# Fitting a nanobody to a Sphingobacteriaceae response regulator

The nanobody covered a patch of helices and adjoining loops on a response regulator from Sphingobacteriaceae, where hydrophobic side chains lay among acidic ones. All structures and binding effects described here were computed rather than measured, so read them as predictions.

Target sequence: MAKRILILDDDKDILYFCSIISEELGLEVETSNTTEDIVSQVQAKSPDIILLDNWMPGPGGLKSIALLKGDVRFKHIPIIFFSANNDFDKIAQNSQADVYLKKPFDVTELEQVILKQLNL

Starting nanobody: QVQLVESGGGSVQAGGSLRLSCAASGKTFFSGAVGWFRQAPGKEREGVAALLVRFGATYYADSVKGRFTVSLDNAKNTVYLQMNSLKPEDTALYYCAAGEEITYPGLRPESYDYWGQGTQVTVSA

A model of the two together, with the target as the first chain:
Amino acid sequence: MAKRILILDDDKDILYFCSIISEELGLEVETSNTTEDIVSQVQAKSPDIILLDNWMPGPGGLKSIALLKGDVRFKHIPIIFFSANNDFDKIAQNSQADVYLKKPFDVTELEQVILKQLNL
Amino acid sequence: QVQLVESGGGSVQAGGSLRLSCAASGKTFFSGAVGWFRQAPGKEREGVAALLVRFGATYYADSVKGRFTVSLDNAKNTVYLQMNSLKPEDTALYYCAAGEEITYPGLRPESYDYWGQGTQVTVSA
């Protein structure tokens, strides 16, 4: 079965771009524009990896990471977290994400991180 | 109507650096993709670097990765290409391009709506 990625970002163009990149890697894609009820979303969508932007409506990226990593059912799902330059060190110190991508980043870096986290 | 004007081209010795600029005129917002392309005599136009503005992601051709950096200065509404460690094979006419939507894969000329006239870069051995 193909691996599944869940992409969370409130910008439709970013969701589309990340979806195209992910499909090119052979992944099934789920998208969401909110972190509301993130645990329920993950249970329903059953992703193998999550891409998460920090700037979103609702509880935000950091709280979403904490909720997922605190849940025994989902704590093993890799989370790639995007962060702006100014907050990078603070976010890295306070986050349980598996990978942090500091903006601006090379698109091939994103592809390589996804493949590495999925062992592909 | 968007017009893109490149500047900063010129002649330089191998190992040198140049900074290309691309200024936009008109009301078009740099909100999708901006990119740099180049064409050497007798060759097809190739993508060099691109920036996906809202996402903050960059593409680079393998031949320039680590040497070239694309960036955007919002205050000046200007896109830059910083070119370091230049080689004779970098000699080409360099074009700035812009697309209103995020383009995939970012270095395909067909995905860009607006183009500049180009600025010449010549790198001597």

Residues are numbered sequentially along each chain, without an antibody numbering scheme. At the start, the binder's CDR2 loop ran alongside target F105 to V107 and reached the helix bearing F17, while CDR3 met that helix between D13 and E24. Each step made one replacement in the incumbent, the best design up to that point.

## 1. T58Y

Predicted affinity fell after T58Y. In CDR2, the threonine had formed backbone hydrogen bonds with target F105 and V107. The variant could not be placed reliably, so the cause remained unclear, and the starting design was kept.

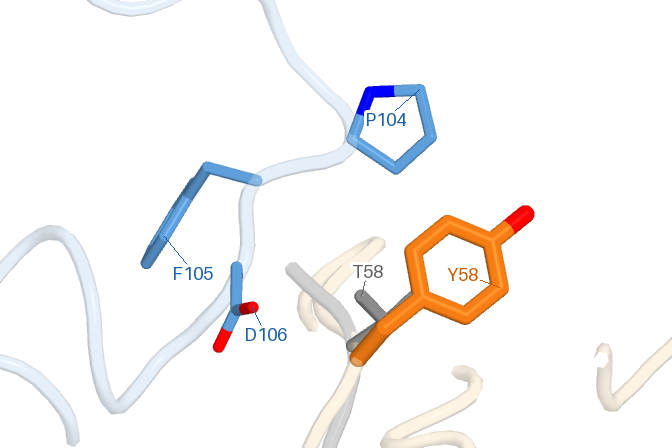
T58Y is shown with the old side chain in gray, the new one in orange, and target P104, F105 and D106 in blue. Throughout, dashed lines are the polar contacts of just the one model drawn; the text counts only contacts that most of the models share.

## 2. F55E

The F55E variant was predicted to lose affinity. This CDR2 phenylalanine had nestled among target I14, F17, C18, F82, F105 and L110. Glutamate gave no dependable pose, but a charge would plausibly be costly in such oily surroundings. F55 stayed.

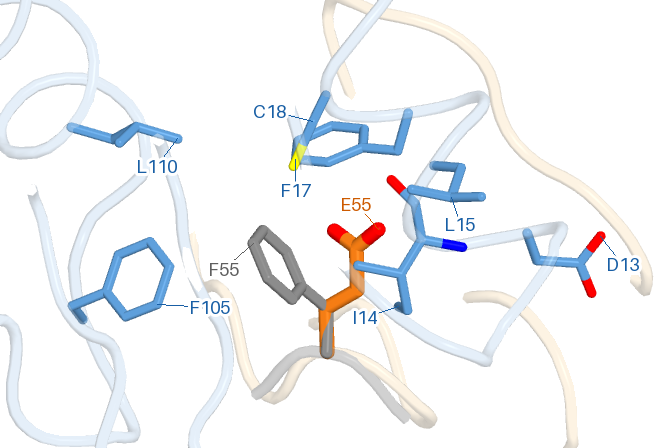
F55E is laid onto the earlier design's pose, beside target I14, F17, C18, F105 and L110.

## 3. L52Y

Carrying L52Y, the binder was expected to bind better than the incumbent. Both side chains at this CDR2 position rested on target F17, which an aromatic partner may suit better. Binder P105 also gained contact with target F17, I20 and I21, while binder Y59 left F17 and binder Y104 left I21, so part of the benefit may have been indirect. L52Y was carried forward.

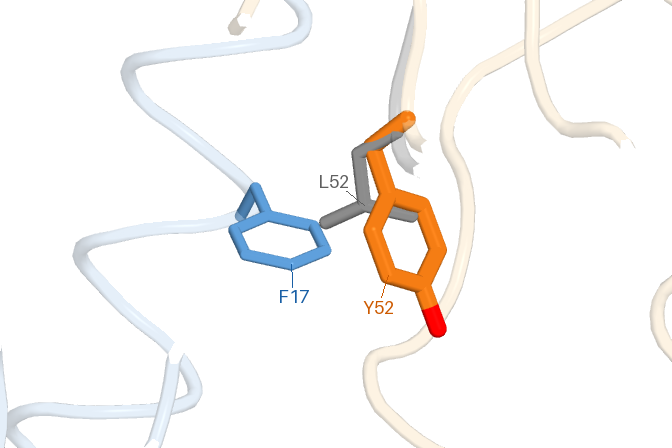
L52Y is shown beside target F17.

## 4. G56E

Computed affinity was about unchanged after G56E. This CDR2 position kept its backbone hydrogen bond to target F105, and the glutamate added packing against target K103 and P104. The extra contact brought no clear benefit, so glycine remained.

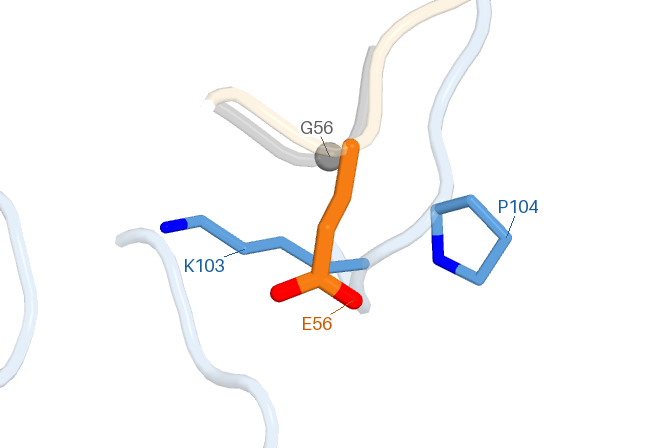
G56E is shown near target K103 and P104.

## 5. F55G

The F55G variant was predicted to lose much of its affinity. Glycine removed the ring that had touched target I14, F17, C18, F82 and F105. Lost hydrophobic packing was the likely cause, although no trustworthy pose emerged. The incumbent stood.

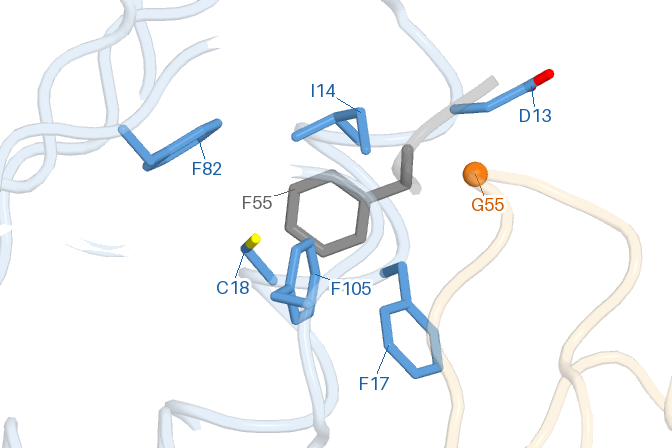
F55G is shown among target I14, F17, C18, F82 and F105.

## 6. F55E

Carrying F55E, now alongside Y52, the binder was expected to bind far worse than the incumbent. Its placement was again uncertain, but a carboxylate presumably remained a poor substitute for a ring against the target's hydrophobic patch. The replacement was dropped.

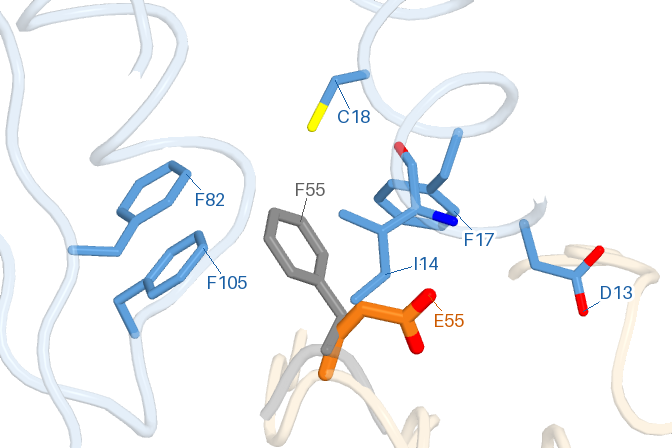
F55E is overlaid on the earlier design's pose, near target D13, I14, F17, C18, F82 and F105.

## 7. Y59L

Modelled affinity stayed about level after Y59L. Tyrosine and leucine at this CDR2 position both leaned on target V107, suggesting that this contact needed neither the ring nor its hydroxyl. The incumbent kept Y59.

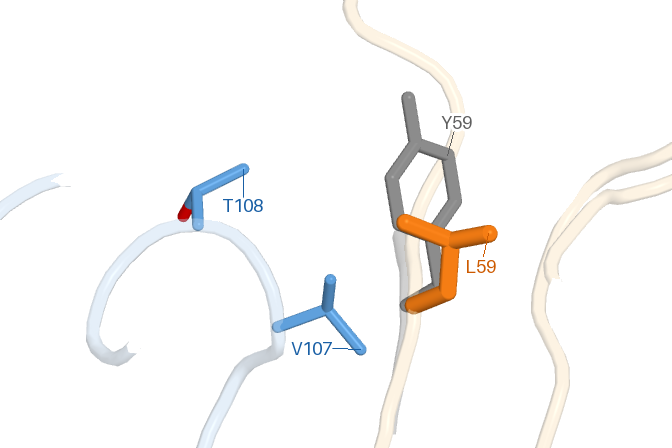
Y59L is shown beside target V107 and T108.

## 8. P105G

The P105G variant suffered a large predicted loss of affinity. The binder's CDR3 proline had lain against target F17, I20 and I21. Glycine offers less surface and more backbone freedom, and either could have hurt, though the variant had no reliable pose to show this. Proline was retained.

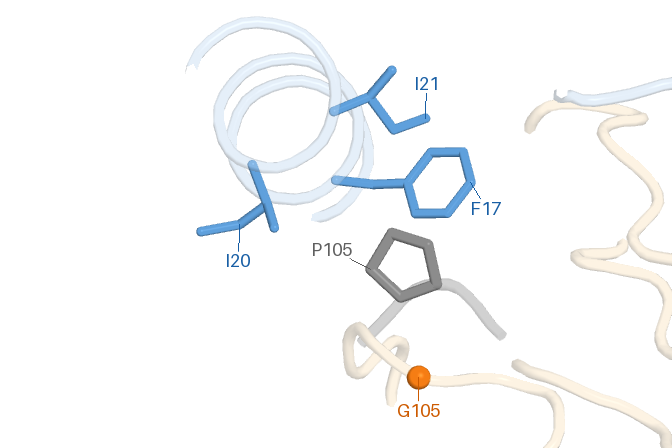
Binder replacement P105G is shown against target F17, I20 and I21.

## 9. T58K

With T58K, the binder was predicted to bind worse than the incumbent. The threonine's backbone had paired with target F105 and V107. The lysine variant's position was too uncertain to explain the loss, and it was set aside.

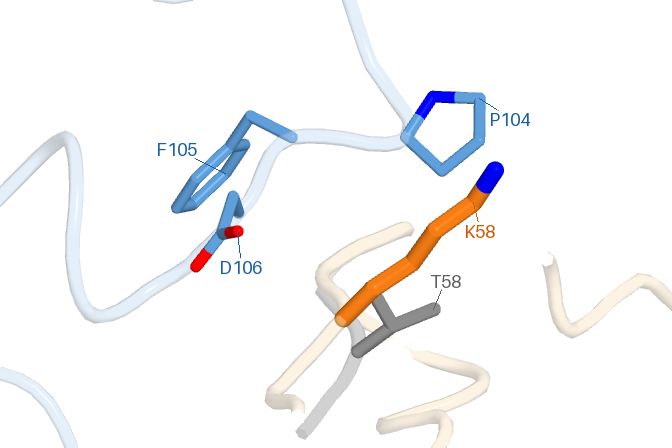
T58K is shown near target P104, F105 and D106.

## 10. T58W

Predicted affinity improved after T58W. Tryptophan preserved the backbone hydrogen bonds to target F105 and V107 and spread over target P104, F105 and D106, which probably supplied the gain.

Other contacts shifted too. Binder Y52 reached target V107, binder F55 traded target I14 and C18 for D13 and Y16, and binder R54 lost its salt bridge to target D11. The incumbent became L52Y/T58W.

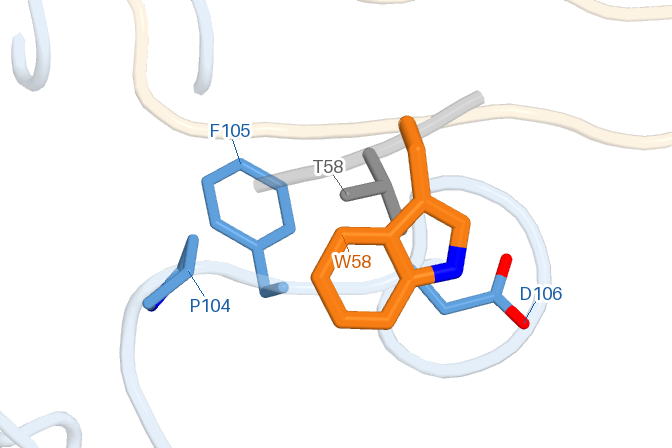
T58W is shown alongside target P104, F105 and D106.

## 11. F55G

The F55G variant again lost heavily in computed affinity. The phenylalanine had by now settled against target D13, Y16 and F17, and its bulk apparently mattered there too. Glycine yielded no credible pose and was not kept.

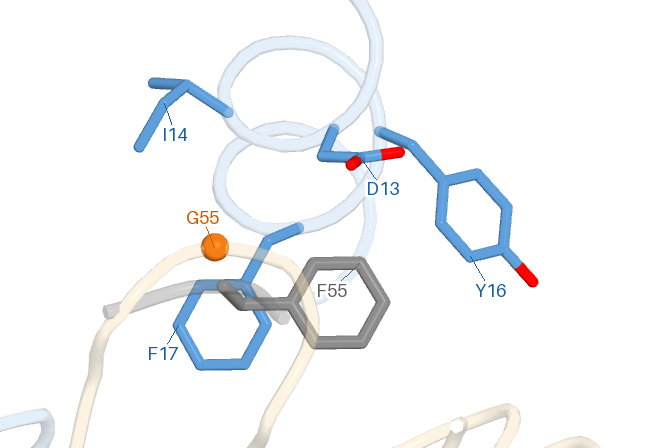
F55G is shown with target D13, I14, Y16 and F17.

## 12. G56E

Carrying G56E, the binder was now expected to bind better than the incumbent. Glutamate kept the backbone hydrogen bond to target F105 and touched target I14 and P104, although its charge sat close to the likewise negative target D11.

In step 4 it had touched K103 instead of I14. The backgrounds differed only by T58W, so the shifted interface may have allowed packing that outweighed the repulsion. The incumbent became L52Y/G56E/T58W.

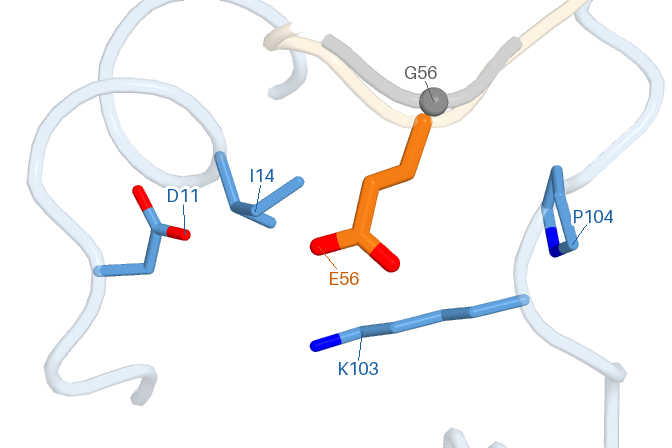
G56E is shown among target D11, I14, K103 and P104.

## 13. Y52L

Modelled affinity dropped sharply after the reversion Y52L. Leucine still met target F17 but no longer reached V107. In CDR3, I102 lost its backbone hydrogen bond to target Y16, and P105 left target I21 and E24. New contacts from binder Y104 to target I20, I21 and E111 evidently did not compensate. Y52 stayed, its value perhaps lying in spanning F17 and V107.

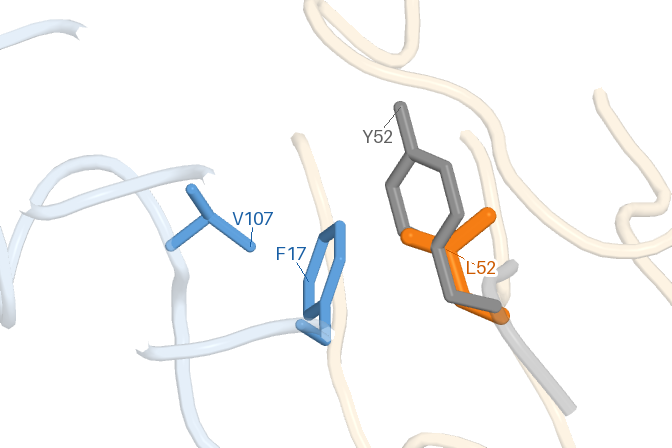
Y52L is shown with target F17 and V107.

## 14. W58Y

The W58Y variant was predicted to gain affinity. Tyrosine covered target P104, F105 and D106 and kept the backbone pairing, just as tryptophan had, so the contacts did not explain the gain.

Tyrosine here had done worse than threonine in step 1, before Y52 and E56 were present, which suggested that its worth depended on its neighbours. The incumbent became L52Y/G56E/T58Y.

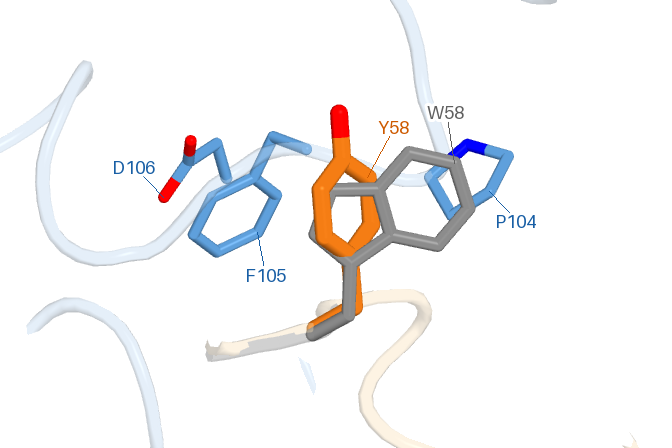
W58Y is shown beside target P104, F105 and D106.

## 15. I102Y

Carrying I102Y, the binder was expected to bind far worse than the incumbent. This CDR3 position kept its backbone hydrogen bond to target Y16, but exchanged packing on F17 for packing on D13 and Y16 and a hydrogen bond to D13. Binder Y104 gained target F17 and I21, while binder P105 lost F17 and I20 and binder Y52 lost V107. The larger ring probably disturbed a good hydrophobic fit, and isoleucine remained.

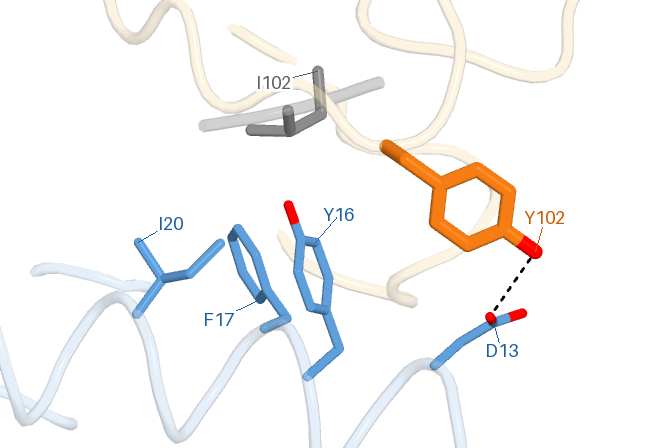
I102Y is shown near target D13, Y16, F17 and I20.

## 16. Y58S

Computed affinity fell steeply after Y58S. Serine preserved the backbone hydrogen bonds but gave up the packing over target P104, F105 and D106. Binder Y52 lost target V107, while binder R54 returned to target D11 and binder F55 to target I14 and C18. The ring thus seemed to help position the rest of CDR2, and Y58 was kept.

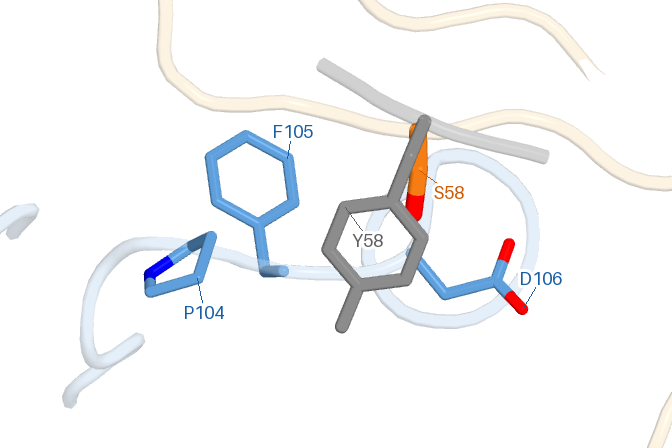
Y58S is shown next to target P104, F105 and D106.

## 17. F55L

The F55L variant was predicted to lose a great deal of affinity. Leucine still touched target D13 and F17 but exchanged Y16 for I14. Binder Y52 lost target V107 and binder E56 lost target I14, despite gains elsewhere such as the salt bridge from binder R54 to target D11. Hydrophobicity alone appeared insufficient without phenylalanine's size and flat shape, and the incumbent stood.

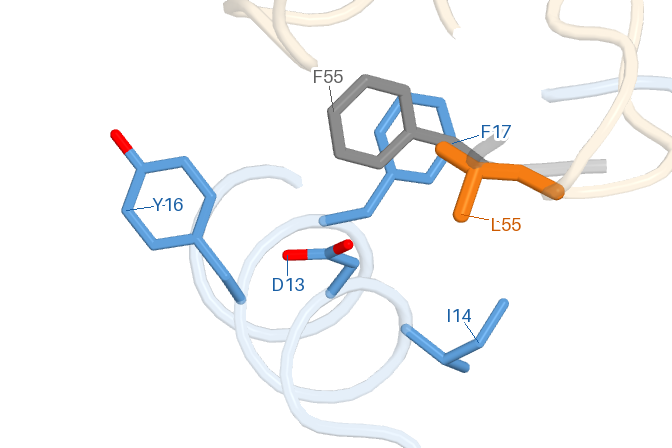
F55L is shown among target D13, I14, Y16 and F17.

## What this target wants from a binder

The best design was L52Y/G56E/T58Y, predicted to bind far better than the start, with a confidently modelled interface.

Final nanobody: QVQLVESGGGSVQAGGSLRLSCAASGKTFFSGAVGWFRQAPGKEREGVAALYVRFEAYYYADSVKGRFTVSLDNAKNTVYLQMNSLKPEDTALYYCAAGEEITYPGLRPESYDYWGQGTQVTVSA

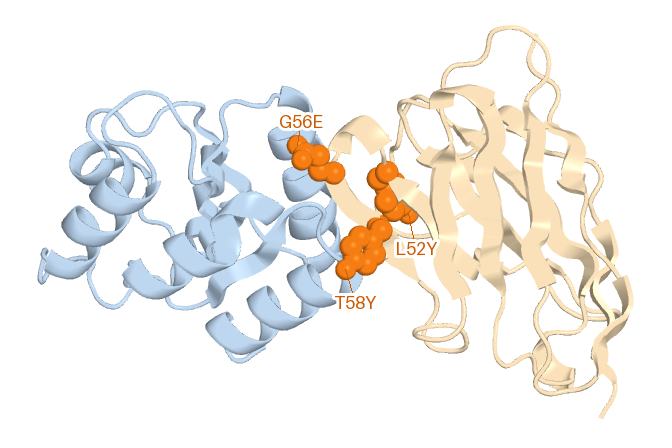
The final complex is shown with the target in pale blue, the binder in pale orange, and side chains that differ from the start as orange spheres.

The predictions favored an aromatic CDR2 whose backbone paired with target F105 and V107. That meant tyrosine at binder position 52 across target F17 and V107, phenylalanine at 55 against target D13, Y16 and F17, and a ring at 58 over target P104 to D106, preferably tyrosine once Y52 and E56 were present. Glutamate at binder position 56 helped only with a ring at 58, while 59 tolerated leucine.

In CDR3, they favored compact hydrophobic residues, with I102 on target F17 and P105 on target F17, I20 and I21. Binder R54 and K65 formed salt bridges with target D13 and D106, but their importance went untested.

The predictions argued against glutamate, glycine or leucine at binder position 55, leucine at 52, serine or lysine at 58, tyrosine at 102 and glycine at 105. Above all, they favored preserving the packing around target F17 and P104 to V107, even when a replacement offered a new hydrogen bond or salt bridge.